# Tuning a helical minibinder against a MerR family regulator

The target, a MerR family transcriptional regulator from Calditrichota (possibly one domain of it): MKGQFFMDEIVRVTMNIDQAELLKVREVCELLSISPHTLRYWEKEFEGYLNPYRSKGGHRLYDDHNIRKLLEIRFLLKEELYSINGAKNRLNISARNR

The starting design, a 93-residue minibinder: MTELERLEKELEGMTVEEIKELMKELIKKIIEEAKKIKKPKRLLRRLIRIFLSYSEEKLEEIEKVEDPDEAIRLLAEIQDFGESLAELIANSN

Computed backbone of the complex, before any changes:
Amino acid sequence: MKGQFFMDEIVRVTMNIDQAELLKVREVCELLSISPHTLRYWEKEFEGYLNPYRSKGGHRLYDDHNIRKLLEIRFLLKEELYSINGAKNRLNISARNR
Amino acid sequence: MTELERLEKELEGMTVEEIKELMKELIKKIIEEAKKIKKPKRLLRRLIRIFLSYSEEKLEEIEKVEDPDEAIRLLAEIQDFGESLAELIANSN
Repeated sequence: MKGQFFMDEIVRVTMNIDQAELLKVREVCELLSISPHTLRYWEKEFEGYLNPYRSKGGHRLYDDHNIRKLLEIRFLLKEELYSINGAKNRLNISARNR
Repeated sequence: MTELERLEKELEGMTVEEIKELMKELIKKIIEEAKKIKKPKRLLRRLIRIFLSYSEEKLEEIEKVEDPDEAIRLLAEIQDFGESLAELIANSN
């Protein structure tokens, strides 16, 4: 079965606009249902794994790559109840596999 | 017991090819559920796009896999994303 076939279909449905819009802290917190304090804590604890951009004014901005990583962290800590160190170990294995 | 540990027990004895097919079916189901959402908000459309890109990467990775345990880990990653997506959709209301 060709996995690419149905991927092409959903790309067509979700619109053909390639928007790499960067999200601000407020938008990320809304998306992930977390507080700004939690987001800052995760950025500190997962420094080097999370690499948000900075605007000209110094504000943090998040691309899809960093949002994907935040979703992984959120799942491990909130759903699977890993400790911070446990989550770091899990993500290093995942990052090594690609 | 983690979700990964649970999957490893449930899928014990399966071949890599069988696990690849389970992964493709799981991705298809997640996409089909996402398509049922009428007038998805901008942030939800963003999450669906991220899932699509992530799924493509995992499908490419699993084609190179010979170890069933590694294949199960990749399948678990897709399942984890789908559960996060479902929760975030439910919380958006």

The site was mostly helical. The target offered hydrophobic side chains, including L23, L31, I67, L71 and F75, among charged ones such as D64, R68, R74, E79 and E80. The starting binder met them mainly with its third and fourth helices.

Nothing here was measured: the structures were predicted, and each effect on binding reflects a model's assessment of the interface. Each variant was made from, and compared with, the current lead, which at first was the starting design.

## 1. L43P and D80Q

Binder L43, in helix 3, rested against target L23 and L31. Binder D80, in helix 4, touched target F75 and formed a salt bridge with R90. Together, the mutations weakened predicted binding. The model could not place the variant reliably. Proline disrupts helices, making L43P the likelier cause.

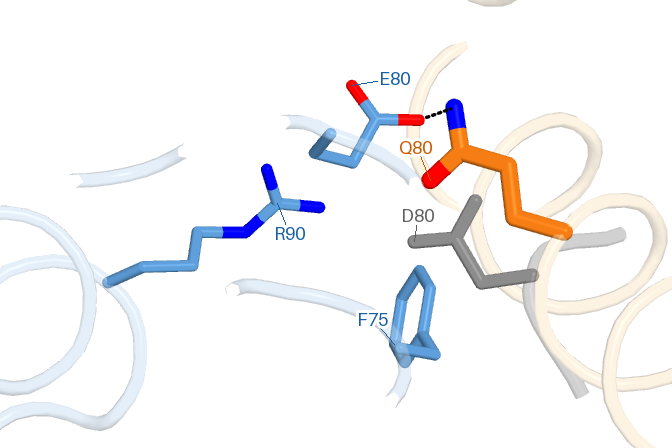
D80Q near target F75, E80 and R90, with the old side chain gray, the new one orange and target residues blue. In every panel, a dashed line is a polar contact in that particular model; the text follows the consensus of the predictions, so the two can differ.

## 2. L4F and E61A

Binder L4, in helix 1, touched target R90, while binder E61, in helix 3, had no steady partner. The predicted call was essentially no change in binding. The pose shifted, bringing the phenylalanine against target E80 and the binder's N-terminus to target E79. Lost contacts with target L71, Y82 and R90 may have offset those gains.

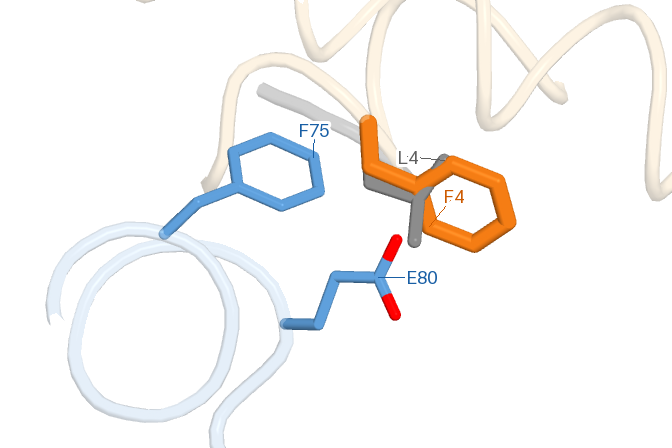
L4F near target F75 and E80, with the old binder laid onto the new pose.

## 3. S53E and L59V

Neither of these helix 3 residues had a consistent target contact. The variant's modelled grip neither tightened nor loosened. The valine reached target F6, while the glutamate sat near the similarly charged target D64, so a small gain and a small penalty may have cancelled.

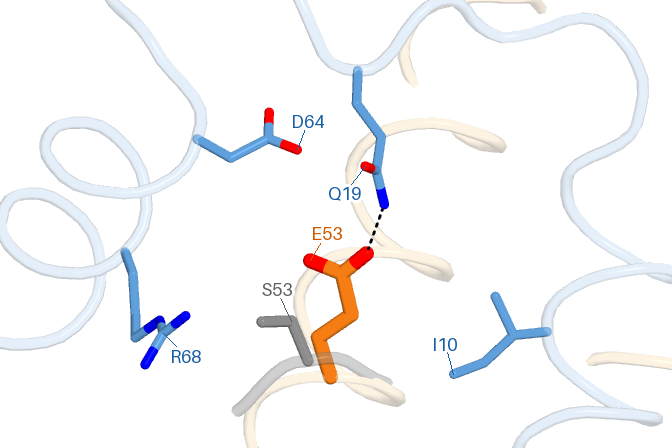
S53E with target I10, Q19, D64 and R68.

## 4. L4F and E56I

Binder L4 lay against target R90, and binder E56, in helix 3, sat near the acidic target D8. After both mutations, the binder was predicted to bind much as before. The isoleucine met target M7 and I10, but the phenylalanine found no lasting partner and binder L52 lost target I10. Packing seemed to move rather than grow.

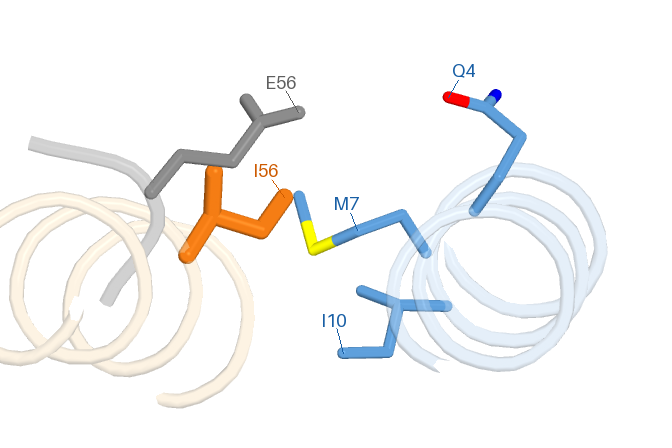
E56I with target Q4, M7 and I10.

## 5. Y54S and R73G

Binder Y54, in helix 3, leaned on target R68, while binder R73, in helix 4, made no steady contact. The model expected binding to hold. Serine still reached target R68, although binder E57 lost its salt bridge there. The aromatic ring appeared dispensable in this pose.

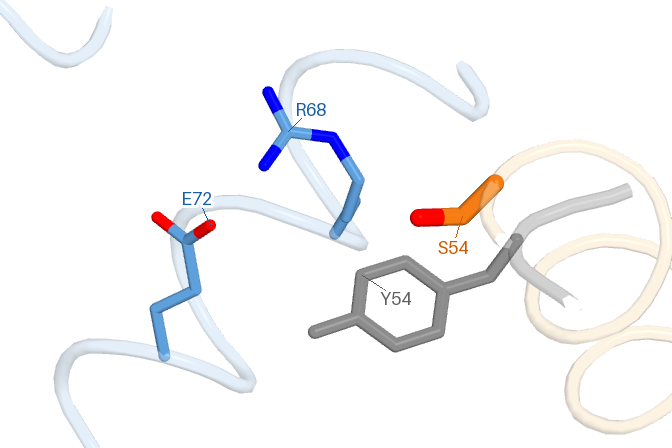
Y54S beside target R68 and E72.

## 6. I50G and L52R

In helix 3, binder I50 nestled against target D64, I67 and R68, and binder L52 against target I10 and V11. The pair weakened predicted binding, and no trustworthy pose emerged. Glycine removes packing and destabilizes helices, while arginine brings charge to a hydrophobic contact, so either could have been responsible.

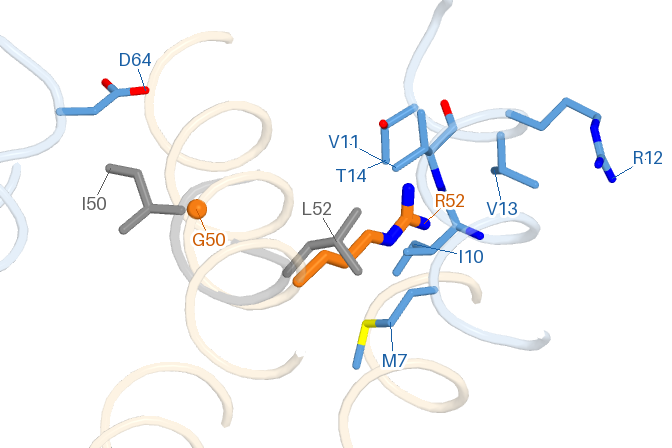
I50G and L52R laid onto the earlier design's pose, near target I10, V11 and D64.

## 7. L43V, I50E and E61R

Binder L43 contacted target L23 and L31, binder I50 contacted target D64, I67 and R68, and binder E61 had no regular partner. The predicted call was reduced binding, with the binder's placement uncertain. A glutamate beside target D64 and I67 was a plausible culprit, though it was not tested alone.

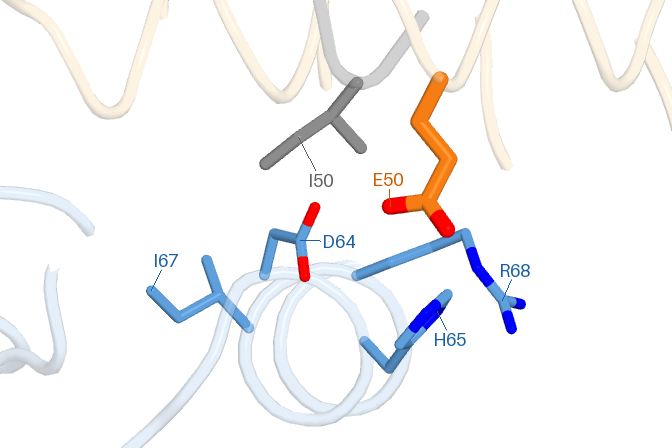
I50E among target D64, H65, I67 and R68.

## 8. E3D and I31V

Binder E3, in helix 1, made a backbone hydrogen bond to target E80, and binder I31, in helix 2, touched target F6 and M7. The computed grip stayed about the same. The aspartate sat near the like charge of target E80 and the valine lost steady contact, suggesting that neither original interaction was essential.

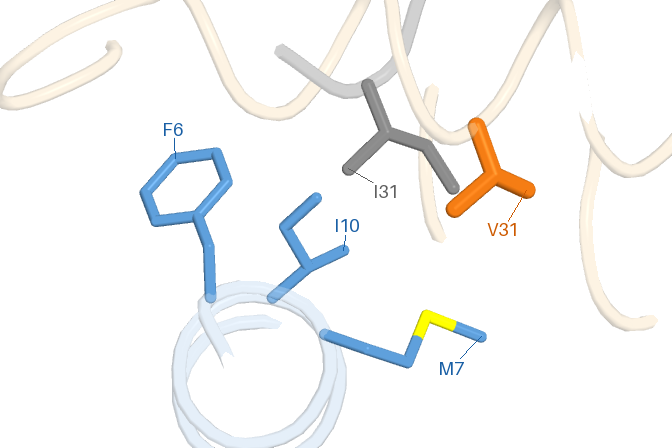
I31V with target F6, M7 and I10.

## 9. L4A and Y54H

Binder L4 and Y54 touched target R90 and R68, respectively. After the mutations, the binder was expected to bind as before. Alanine only grazed target R90, while histidine kept the contact with target R68, now joined by binder F81. Both positions seemed tolerant in this design.

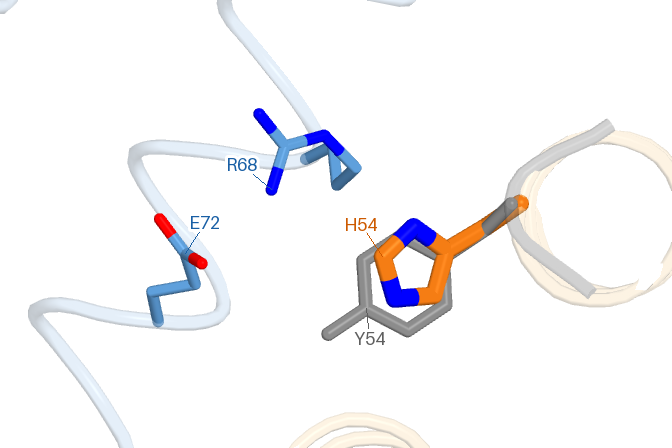
Y54H beside target R68 and E72.

## 10. L4M and I31Q

Binder L4 met target R90, and binder I31 met target F6 and M7. The model expected binding to fall and could not settle on a pose. Since position 4 had accepted other residues and position 31 had accepted valine, glutamine's polarity was the likelier problem, perhaps for the binder's own fold.

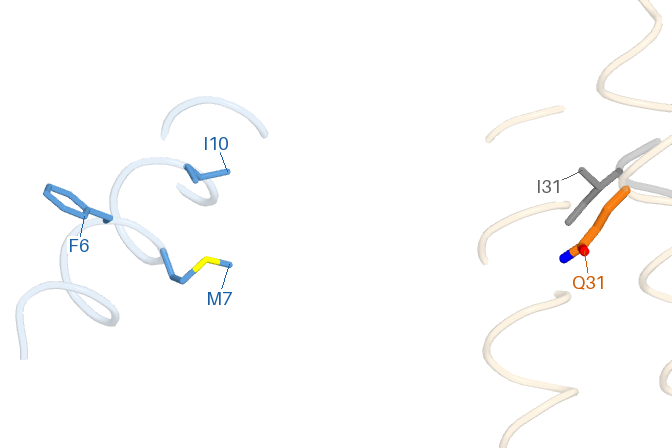
I31Q with target F6, M7 and I10.

## 11. S55D and S84A

Binder S55, in helix 3, had no stable target contact, and binder S84, in helix 4, only brushed target L71 and F75. The mutations weakened predicted binding and left the pose unresolved. Those sparse contacts did not explain the result. The starting design remained the current lead.

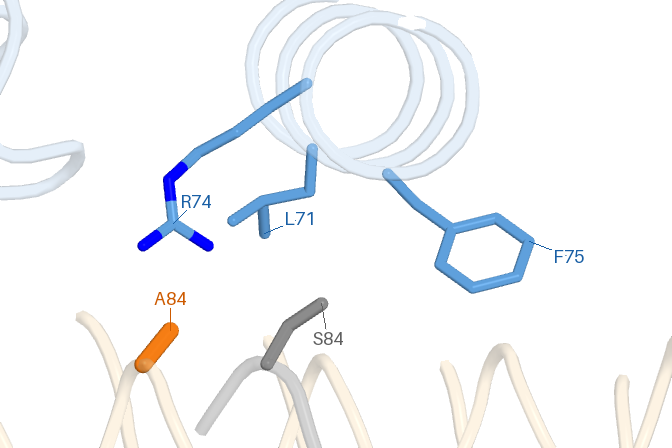
S84A near target L71, R74 and F75.

## 12. R49K and E77Q

Binder R49, in helix 3, formed a salt bridge with target D64, while binder E77, in helix 4, had no steady partner. The predicted call was greatly enhanced binding, and this variant became the current lead.

The pose shifted. The lysine made no persistent contact, the glutamine settled against target F75, and the binder's N-terminus engaged target E79 and L81. Removing a negative charge may have helped helix 4 approach this partly acidic surface, or releasing the salt bridge may have freed the binder to move. Neither mutation was tested alone.

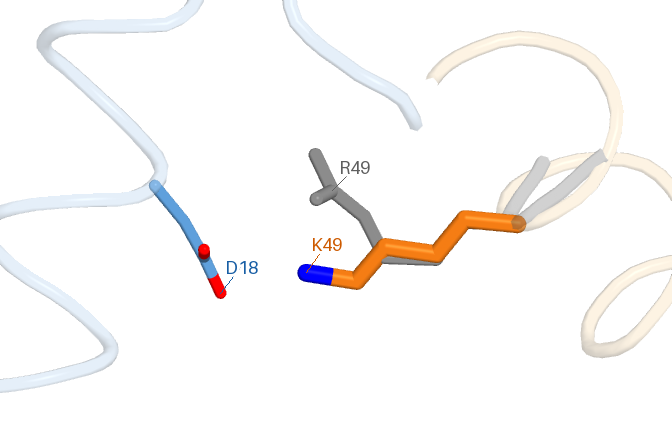
R49K with target D18, with the old binder laid onto the new pose.

## 13. L4F, L43N and S53K

In the new lead, binder L4 touched target F75, E79 and E80, binder L43 touched target L23 and E27, and binder S53 hydrogen-bonded to target R68. The variant's predicted grip loosened sharply.

Phenylalanine preserved the contacts at position 4, but asparagine barely reached target E27, and lysine lay against target R68 without the hydrogen bond. Lost hydrophobic packing at 43 and neighboring positive charges at 53 were both plausible causes.

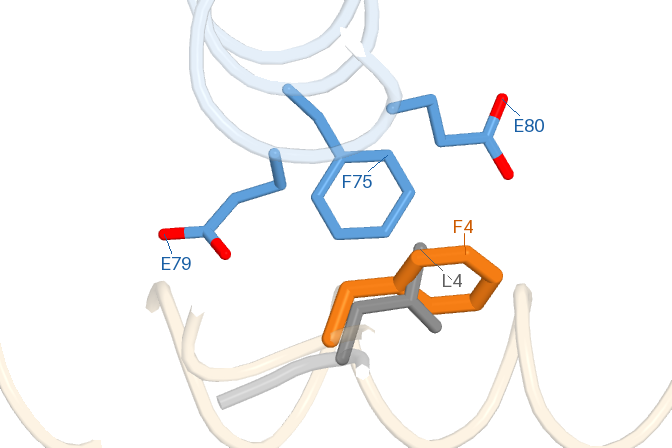
L4F near target F75, E79 and E80, with the old binder laid onto the new pose.

## 14. E3K, L47A and I50R

Binder E3 made a backbone hydrogen bond to target E79. In helix 3, binder L47 met target L31, and binder I50 met target D64 and I67. After these mutations, the binder was predicted to bind more loosely.

The lysine and arginine gained salt bridges to target E79 and D64, respectively. However, alanine scarcely reached target L31, and binder R46 lost its contact with target L23. The new charge pairs apparently could not make up for poorer packing.

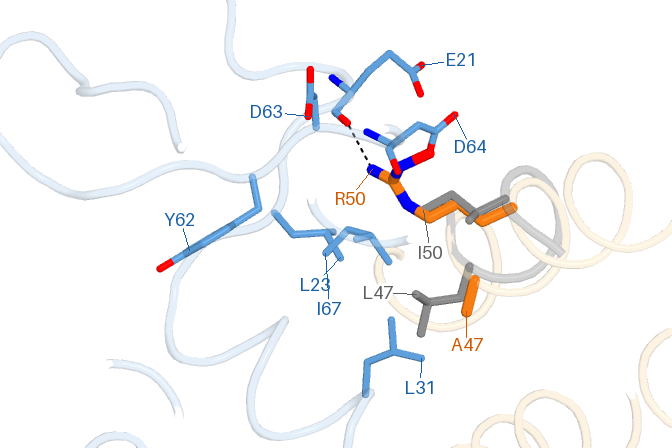
I50R and L47A with target E21, L23, L31, D64 and I67.

## 15. D80Q and S84D

Binder D80 formed salt bridges with target R74 and K78 and touched F75, but also sat near the acidic target E79. Binder S84 hydrogen-bonded to target R74 and the backbone of target L31. The model expected binding to rise, and both mutations joined the current lead.

The glutamine rested against target R74, the new aspartate took over the salt bridge to it, and binder Y54 gained contact with target L71. Moving the negative charge one helical turn may have kept the attraction while easing repulsion from target E79. The result also pointed further toward proline as the problem in variant 1.

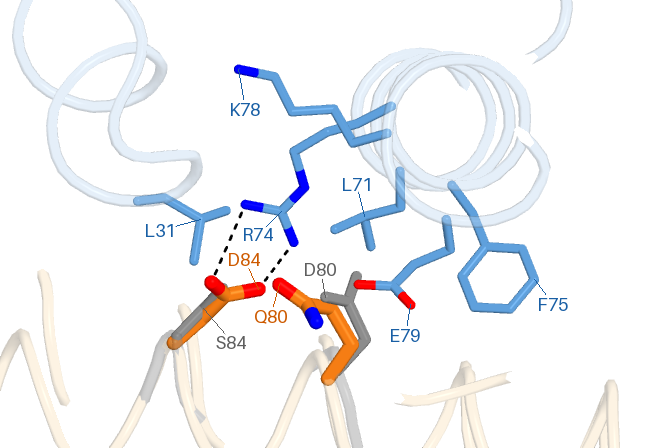
D80Q and S84D with target L31, L71, R74, F75, K78 and E79.

## 16. L4Y, L26Y and S53E

Binder L4 touched target F75 and E80 and made a backbone hydrogen bond to E79. Binder L26, in helix 2, had no steady target contact, and binder S53 hydrogen-bonded to target R68. The three mutations strengthened predicted binding and were carried forward.

Binder Y4 added packing against target E79, while binder Y26 stayed out of steady contact. The glutamate formed a salt bridge with target R68 despite the nearby target D64. That bridge was absent in variant 3, so any benefit of S53E may have depended on the shifted pose. The credit could not be divided among the three.

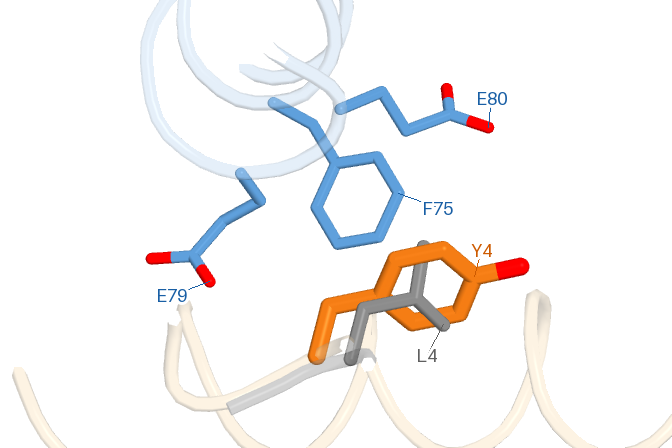
L4Y beside target F75, E79 and E80.

## 17. K49R and Y54W

Binder K49 only skimmed target D64, and binder Y54 lay against target L71. The predicted call was reduced binding, so the current lead stood.

The restored arginine touched target T14 instead of regaining its old salt bridge, and tryptophan leaned on target R68 rather than L71. Salt bridges from binder E53 to target R68 and from binder R46 to target E21 disappeared. The larger ring may have disturbed the first of these, though the arginine could also have contributed.

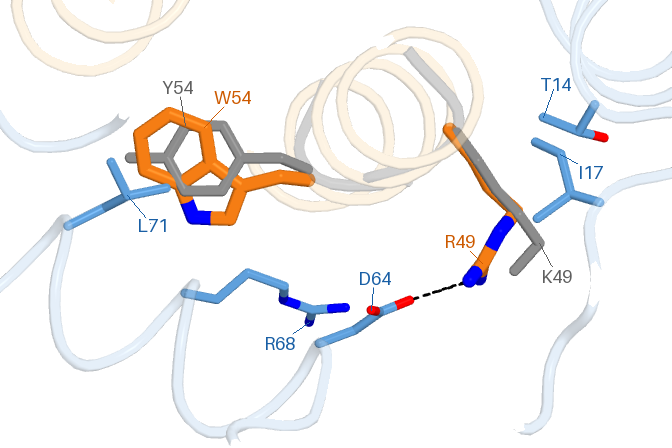
K49R and Y54W near target T14, D64, R68 and L71, with the old binder laid onto the new pose.

## What this target wants from a binder

Variant 16 was the best design, with a confidently modelled interface and far better predicted binding than the start. It carried L4Y, L26Y, R49K, S53E, E77Q, D80Q and S84D.

Its sequence: MTEYERLEKELEGMTVEEIKELMKEYIKKIIEEAKKIKKPKRLLRRLIKIFLEYSEEKLEEIEKVEDPDEAIRLLAQIQQFGEDLAELIANSN

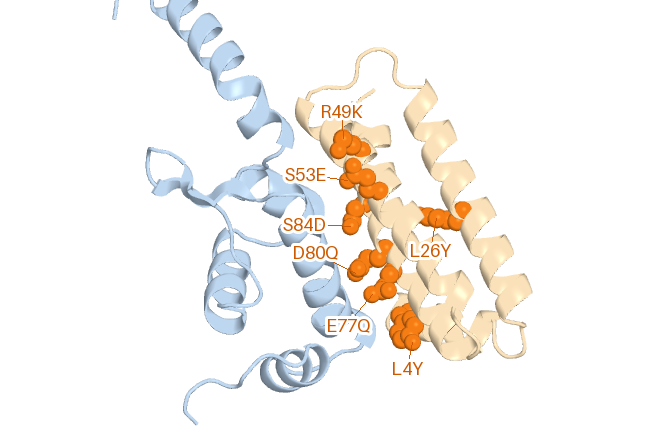
The final complex, with the target pale blue, the binder pale orange and side chains that differ from the start as orange spheres.

The predictions favored a hydrophobic stripe of binder L43, L47, I50, Y54 and F81 over target L23, L31, I67 and L71. Around it they favored complementary charges: arginines at binder 42 and 46 for target E27, E21 and D64, glutamates at 53 and 57 for target R68, and aspartate at 84 for target R74.

Near target R74, F75 and E79, the favored designs had neutral glutamines at binder 77 and 80. The binder's N-terminus hydrogen-bonded to target E79, with room for an aromatic residue at binder position 4.

The predictions disfavored variants that made binder 43, 47 or 50 smaller, polar or charged, even when new salt bridges formed. Proline or glycine in helix 3, glutamine at 31, lysine at 53, and the pairs S55D with S84A and K49R with Y54W also appeared in poorer designs. Because mutations always came in groups, these preferences remain inferences about individual positions.